# Reading the interface of a minibinder with a MoaD family protein

The target is a MoaD family protein from Archaea.

Target sequence: MVKVKFLLFATLRETYNTKEIEVECDGTLKDAVVKASEKLGKEFYNEIFEDGSYRKDRIILINGRHIQFVTTQELKDGDTIAVFPPIAGG

Starting minibinder sequence: PATLTLNFVAENLKGETKNVTVTITLDKGKEDYIYKGKPDALKKDKNYVVEAQAAIRDGTLYPTAKLVNKKDPDDDWYATFVSAVLNQ

Modelled complex:
């Protein structure tokens, strides 16, 4: 099990009433998100994933690097997962 | 007021790159910054807009950007942060 931290920014901070949470998971992003959803509510899973794939309208950074550039999603103890909501149309 | 210039390299799935520069105006006490539009470096590229978000939390910068092609939704460019310059 590894400990990772979710950082919630912008409207996500307001929706879930926290700036961050820490979870213990099996080292996969999916399990980390499941564990975070247990603390934040079932709807949190859908901020990250849609039909088993991460949502393209979100920006998700693992240790500052965009998830699309991470070839493995193996998390390590102390990793951070920054989640930004979609930008409303302008 | 102080400004923060964010430099990114945007990359598509074909490995092509574009330099993206975004400037935000800092407000004391504000943690989240949103930018949408065309920075000067992309004014000639009529199909692209920059969508950027930055957060400053506990002295750490969390900068993000995306280059959006308004005419081709399959032309996705995601930016990797390079550097920031503080101008006071």
């Amino acid at each position: 099990m590894v400990k990772v931290k979710f950082l919630l920014f912008a409207t996500l901070r307001e929706t879930y009433n926290t700036k961050e949470i820490e979870v213990e998971c099996d080292g996969t992003l999916k399990d980390a998100v499941v564990k975070a959803s247990e603390k934040l509510g079932k709807e949190f899973y859908n901020e990250i994933f849609e039909d088993g794939s991460y949502r393209k309208d979100r920006i998700i950074l693992i240790n500052g690097r965009h998830i699309q550039f991470v070839t493995t999603q193996e998390l390590k103890d102390g990793d951070t997962i920054a989640v930004f909501p979609p930008i409303a149309g302008g | 007021p102080a400004t923060l210039t964010l430099n990114f390299v945007a990359e598509n799935l074909k490995g092509e790159t574009k330099n993206v520069t975004v400037t935000i105006t800092l407000d004391k006490g504000k943690e989240d910054y949103i930018y949408k539009g065309k920075p000067d470096a992309l004014k000639k590229d009529k199909n692209y807009v920059v969508e950027a978000q930055a957060a400053i939390r506990d002295g750490t910068l969390y900068p993000t950007a995306k280059l959006v092609n308004k005419k081709d939704p399959d032309d996705d460019w995601y930016a990797t942060f390079v550097s920031a310059v503080l101008n006071q």

Every structure and every effect on binding described here is a computer prediction, not a measurement.

## Around the target's Phe9 and Arg13

Problem: Is predicted binding preserved, improved or reduced when the starting binder receives R57I/P63I?

Solution: Reduced, so the starting design stays. Binder Arg57, on strand 4, lies against target Phe9 and Lys19 and hydrogen bonds to the backbone of Leu8 and Lys19, while binder Pro63 only grazes target Leu61. The candidate cannot be placed reliably on the target. An isoleucine side chain cannot make those hydrogen bonds, a plausible cost, though either swap may be responsible.

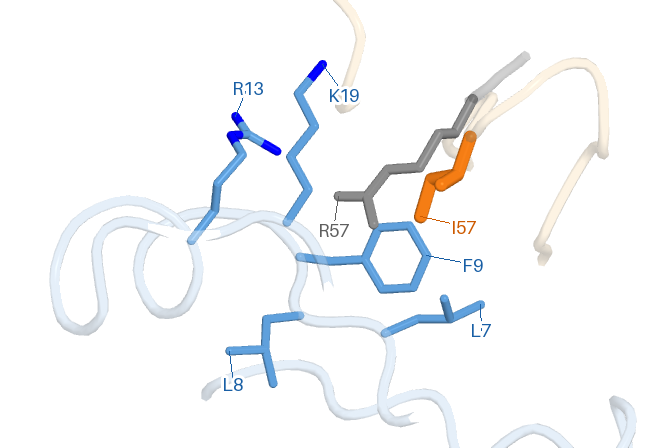
R57I, overlaid on the earlier pose, is shown with the old side chain gray, the new one orange, and target Leu7, Leu8, Phe9, Arg13 and Lys19 blue. The close-ups each come from a single predicted structure, whose polar contacts are dashed; the text follows the consensus of the predictions, so the two can differ.

Problem: How should the D32Q/A52S candidate rank against the starting design in predicted binding?

Solution: Below it. Binder Asp32, on strand 3, rests on target Ala10 and forms a salt bridge with target Arg13; binder Ala52 just brushes target Ile87. The new pose is uncertain. Neutral glutamine gives up the charge pairing, which may matter, but the serine could contribute too.

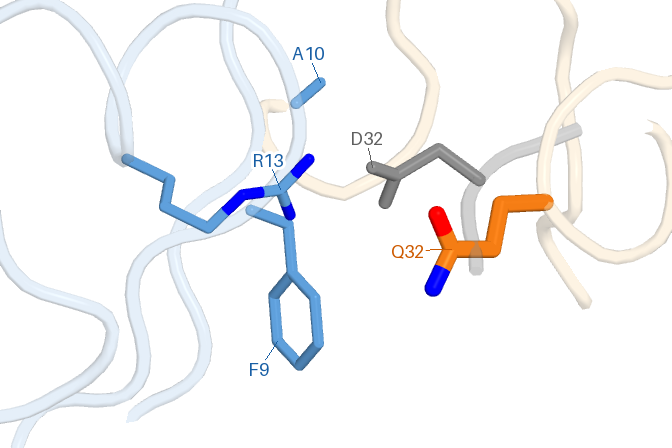
D32Q is overlaid on the earlier pose beside target Phe9, Ala10 and Arg13.

## Along the target's C-terminal stretch

Problem: Is predicted binding lost with Q53H?

Solution: Yes, it declines, and the swap is set aside. Binder Gln53, on strand 4, fits against target Phe84 and Ile87 and hydrogen bonds to the backbone of Pro85. No dependable pose emerges with histidine, whose rigid ring perhaps fits poorly among its present neighbours.

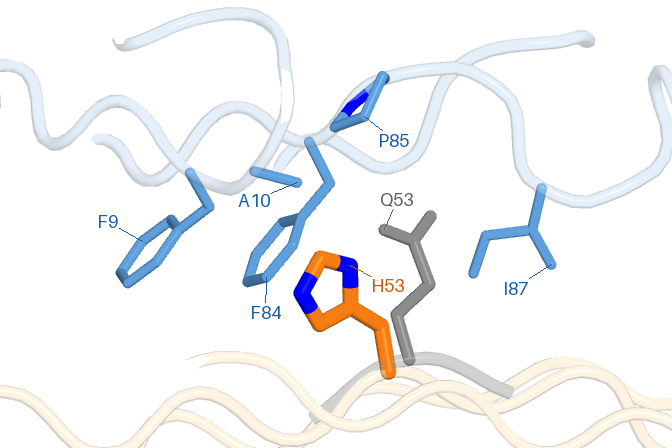
Q53H is shown with target Phe9, Ala10, Phe84, Pro85 and Ile87.

Problem: Does I34A favour or disfavour binding in the model?

Solution: It favours binding, and this candidate becomes the best design so far. Binder position 34, on strand 3, makes only glancing contact with target Ile87 before and after, so the contacts do not explain the gain. A smaller side chain may leave the target's tail more room.

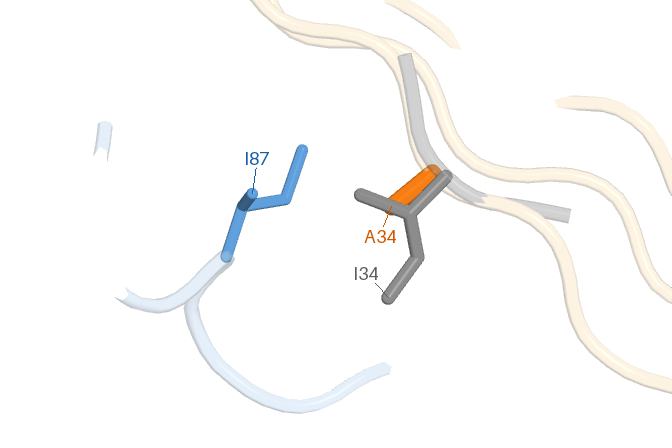
I34A appears next to target Ile87.

Problem: Judge D32E/Q53V, added to the design carrying Ala34: does computed binding drop?

Solution: Yes, steeply. Binder Asp32 here pairs with target Arg13 and hydrogen bonds to the backbone of target Ala10, as binder Gln53 does to that of target Pro85. The candidate has no trustworthy pose. Glutamate keeps the charge but lengthens the reach, and valine has no polar group, so either could disturb this arrangement.

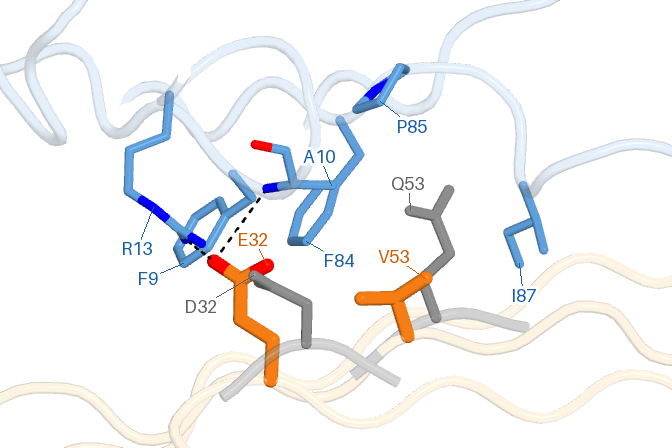
D32E/Q53V is drawn among target Ala10, Arg13, Phe84, Pro85 and Ile87.

## The target's aromatic side chains

Problem: If the best design so far acquires E11Y, which way is binding expected to move?

Solution: Downward, and a long way. Binder Glu11, on strand 1, leans on target Phe69. Tyrosine might seem a natural partner for that ring, yet the model finds no convincing placement for the candidate. The site may lack room for a bulky aromatic.

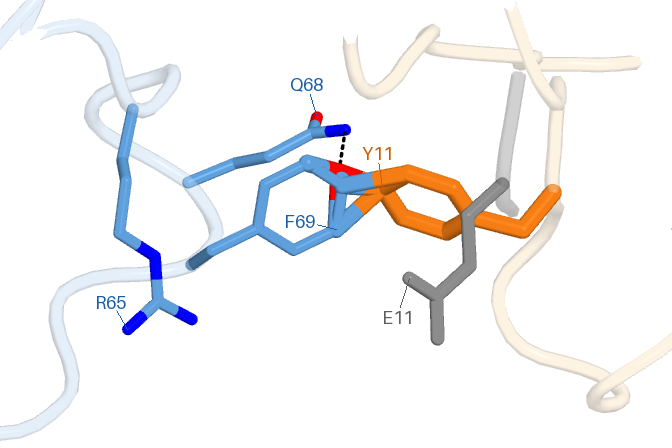
E11Y is shown near target Arg65, Gln68 and Phe69.

Problem: Is modelled binding preserved, improved or reduced following K36N/Y62F?

Solution: Improved, and both swaps are carried forward. Binder Lys36 lies against target Gly90, whereas Asn36 merely skims target Ile87. On strand 5, binder Phe62 keeps the tyrosine's contacts with target Leu7 and Phe9, and elsewhere binder Tyr78 gains contact with target Ile59. Shedding a hydroxyl may suit that greasy patch, although this pair alone cannot assign the credit.

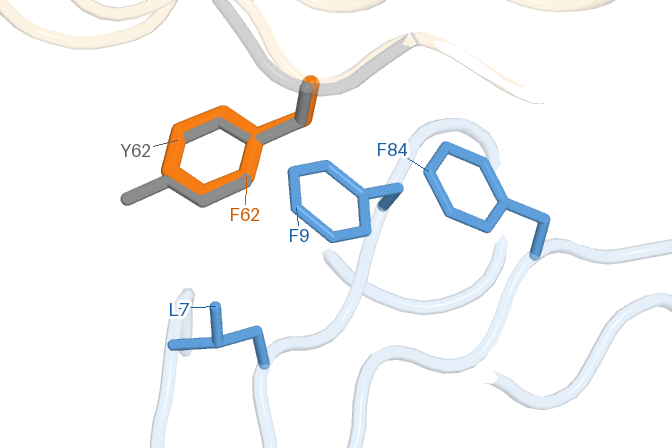
Y62F is drawn with target Leu7, Phe9 and Phe84.

Problem: Where should F62I rank against the best design so far in computed binding?

Solution: Far below it. The ring of binder Phe62 covers target Leu7 and Phe9, and with isoleucine the pose becomes unreliable. Hydrophobicity alone seems insufficient: a short, branched side chain probably cannot replace a broad, flat face.

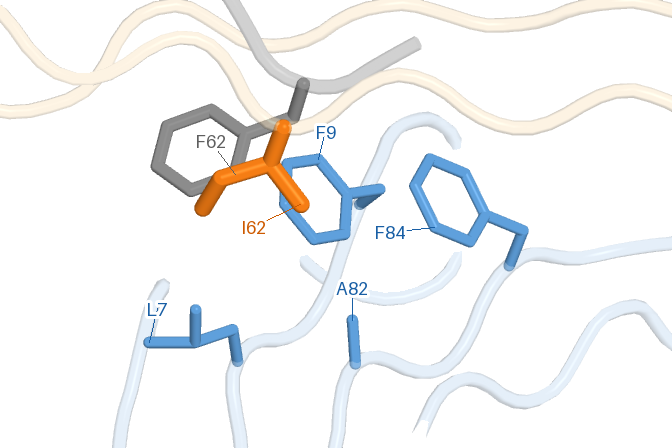
F62I appears with target Leu7, Phe9, Ala82 and Phe84.

Problem: Is predicted binding lost with Q53H, now that the binder carries Ala34, Asn36 and Phe62?

Solution: Yes, it declines sharply. Binder Gln53 still meets target Phe84, Ile87 and the backbone of Pro85, while the histidine candidate has no settled pose. The swaps adopted up to here apparently do not help accommodate the ring.

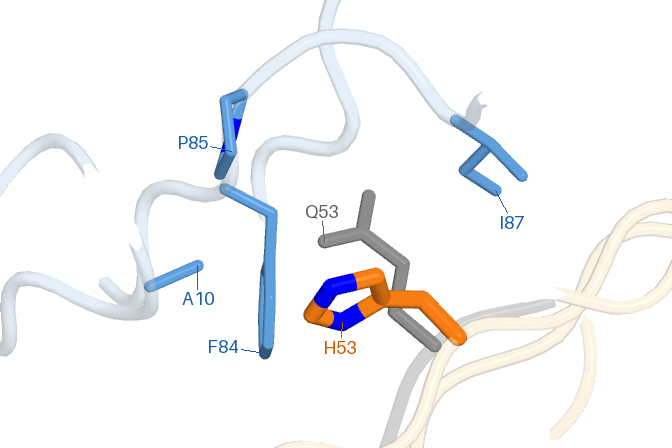
Q53H is shown beside target Ala10, Phe84, Pro85 and Ile87.

Problem: Does the reversal F62Y favour or disfavour predicted binding?

Solution: It disfavours binding, so Phe62 stays. Either ring contacts target Leu7 and Phe9, but with tyrosine, binder Tyr78 loses its contact with target Ile59. This candidate isolates the hydroxyl at position 62, which may be costly to bury against a nonpolar surface.

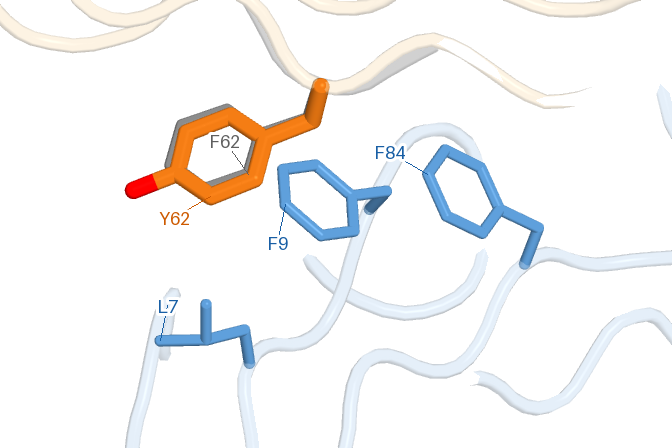
F62Y is pictured with target Leu7, Phe9 and Phe84.

## Across the binder's sheet

Problem: Judge the A52Y candidate: does modelled binding drop?

Solution: Yes, heavily. Binder Ala52 hardly reaches target Ile87, and no reliable pose is found with tyrosine, so contacts say little. Side chains alternate sides along a strand, so position 52 probably faces away from binder Gln53, and a large ring might disturb the binder's own packing.

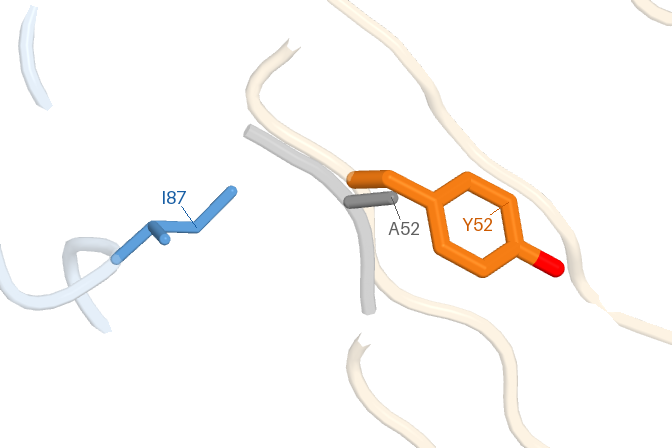
A52Y is drawn alongside target Ile87.

Problem: Suppose the best design so far acquires T64E. In which direction is binding predicted to move?

Solution: Steeply downward. Binder Thr64, on strand 5, sits against target Ile59 and Phe84. The glutamate candidate cannot be positioned with confidence, but pressing a charge onto these hydrophobic residues would probably strip away its water with little in return.

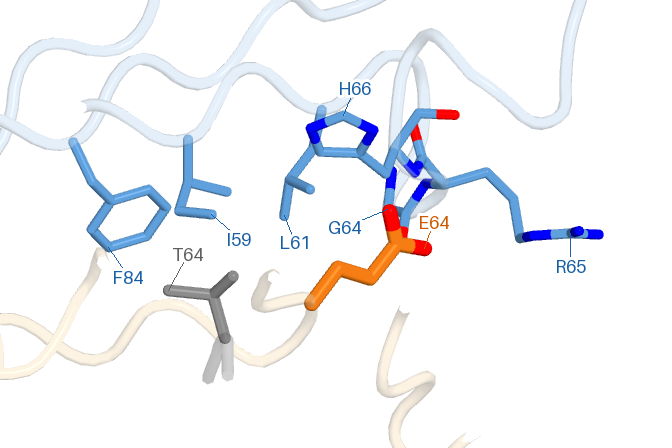
T64E is overlaid on the earlier pose among target Ile59, Leu61, His66 and Phe84.

Problem: Is computed binding preserved, improved or reduced after E11D/A52L?

Solution: Greatly reduced. Binder Glu11 rests on target Phe69 and binder Ala52 grazes target Ile87; where their replacements lie is unclear. Aspartate may be too short, or leucine too bulky, as tyrosine seems to be at position 52. The two effects cannot be separated.

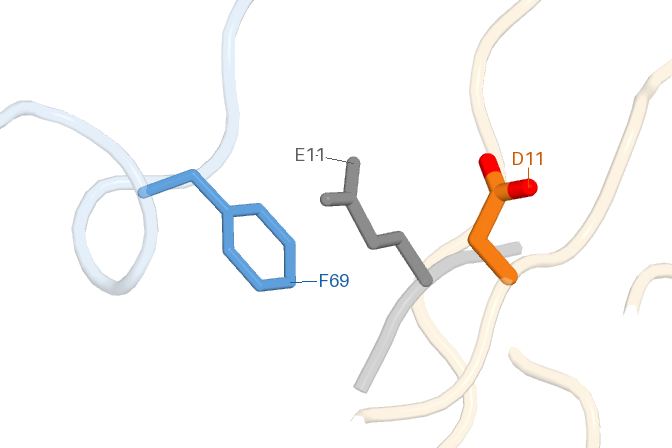
E11D is shown next to target Phe69.

Problem: How should N36K/T64A rank against the best design so far in predicted binding?

Solution: Above it, and both swaps are kept. Like Asn36, the restored binder Lys36 brushes target Ile87, and it also skims Gly89. Binder Ala64 retains the threonine's contacts with target Ile59 and Phe84. Elsewhere, binder Asp76 gains a salt bridge with target Lys56, while binder Tyr78 leaves target Ile59. A small nonpolar residue plausibly suits position 64, but neither swap is tested alone.

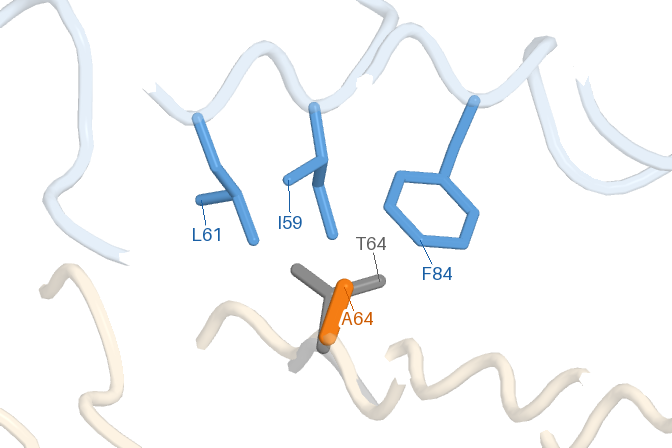
T64A appears with target Ile59, Leu61 and Phe84.

Problem: Is modelled binding lost with D32R/Y78N?

Solution: Yes, it falls severely. Binder Asp32 pairs with target Arg13, and binder Tyr78, on strand 6, spreads over target His66, Gln68 and Phe69. No credible pose remains. Arginine would set like charges together, and asparagine would give up a wide aromatic surface; either could account for the fall.

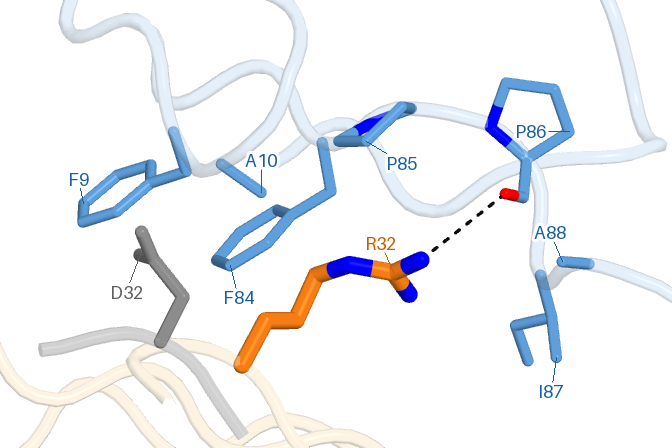
D32R is drawn with target Phe9, Ala10 and the stretch from Phe84 to Ala88.

Problem: With binder Lys36 and Ala64 in place, does Q53H favour or disfavour predicted binding?

Solution: It favours binding, and the swap is kept. Binder His53 preserves the glutamine's contacts with target Phe84 and Ile87 and its hydrogen bond to the backbone of Pro85, and now also nestles against that proline. Both earlier histidine candidates carry Thr64, and one already has Lys36. A reasonable inference is that Ala64, which also touches target Phe84, makes room for the ring, though no candidate isolates this.

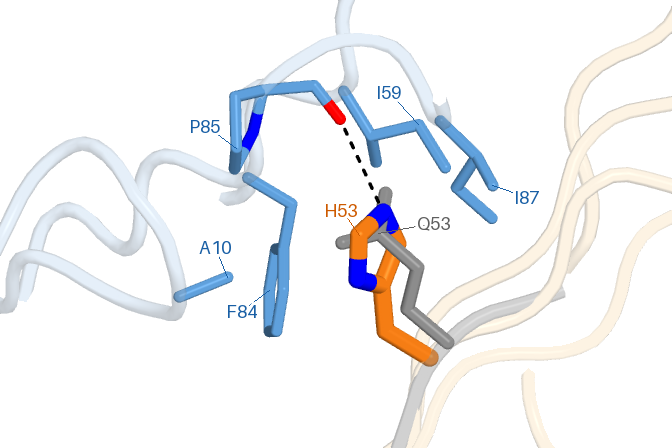
Q53H is shown among target Ala10, Ile59, Phe84, Pro85 and Ile87.

## The whole interface

The best design overall carries I34A/Q53H/Y62F/T64A. It is predicted to bind far better than the start, and its interface is modelled with confidence.

Final sequence: PATLTLNFVAENLKGETKNVTVTITLDKGKEDYAYKGKPDALKKDKNYVVEAHAAIRDGTLFPAAKLVNKKDPDDDWYATFVSAVLNQ

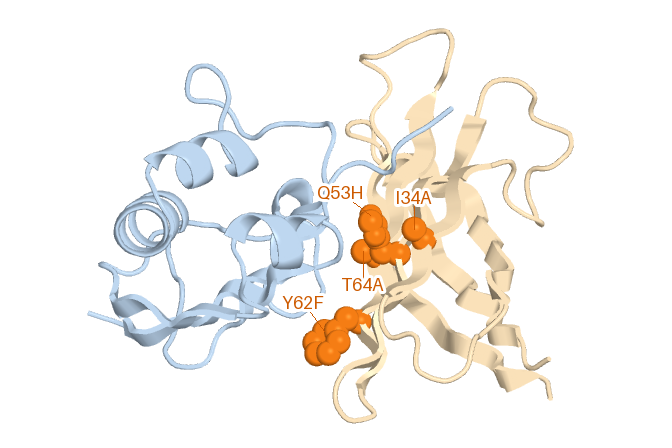
The final complex is shown with the target pale blue, the binder pale orange and the side chains that differ from the start as orange spheres.

What does this target want from a binder? At the centre, the predictions favour close nonpolar packing: phenylalanine at binder position 62 against target Leu7 and Phe9, and alanine at 34 beside target Ile87. Alanine at 64, against target Ile59 and Phe84, is favoured together with Lys36, which in the final model hydrogen bonds to the backbone of target Gly89. Position 53 appears to need a hydrogen bond donor for the backbone of target Pro85, with histidine outranking glutamine only in the design that has Ala64.

Around that centre, the favoured designs keep binder Asp32 paired with target Arg13, Arg57 bonded to the backbone of target Leu8 and Lys19, and Glu11 and Tyr78 against target Phe69. The support for Asp32, Arg57 and Tyr78 comes from their contacts and from paired swaps only.

The predictions argue against a negative charge at binder position 64, tyrosine or isoleucine at 62, tyrosine at 11 and bulk at 52. They also favour judging each swap in its surroundings, since the same side chain can rank differently once other positions change.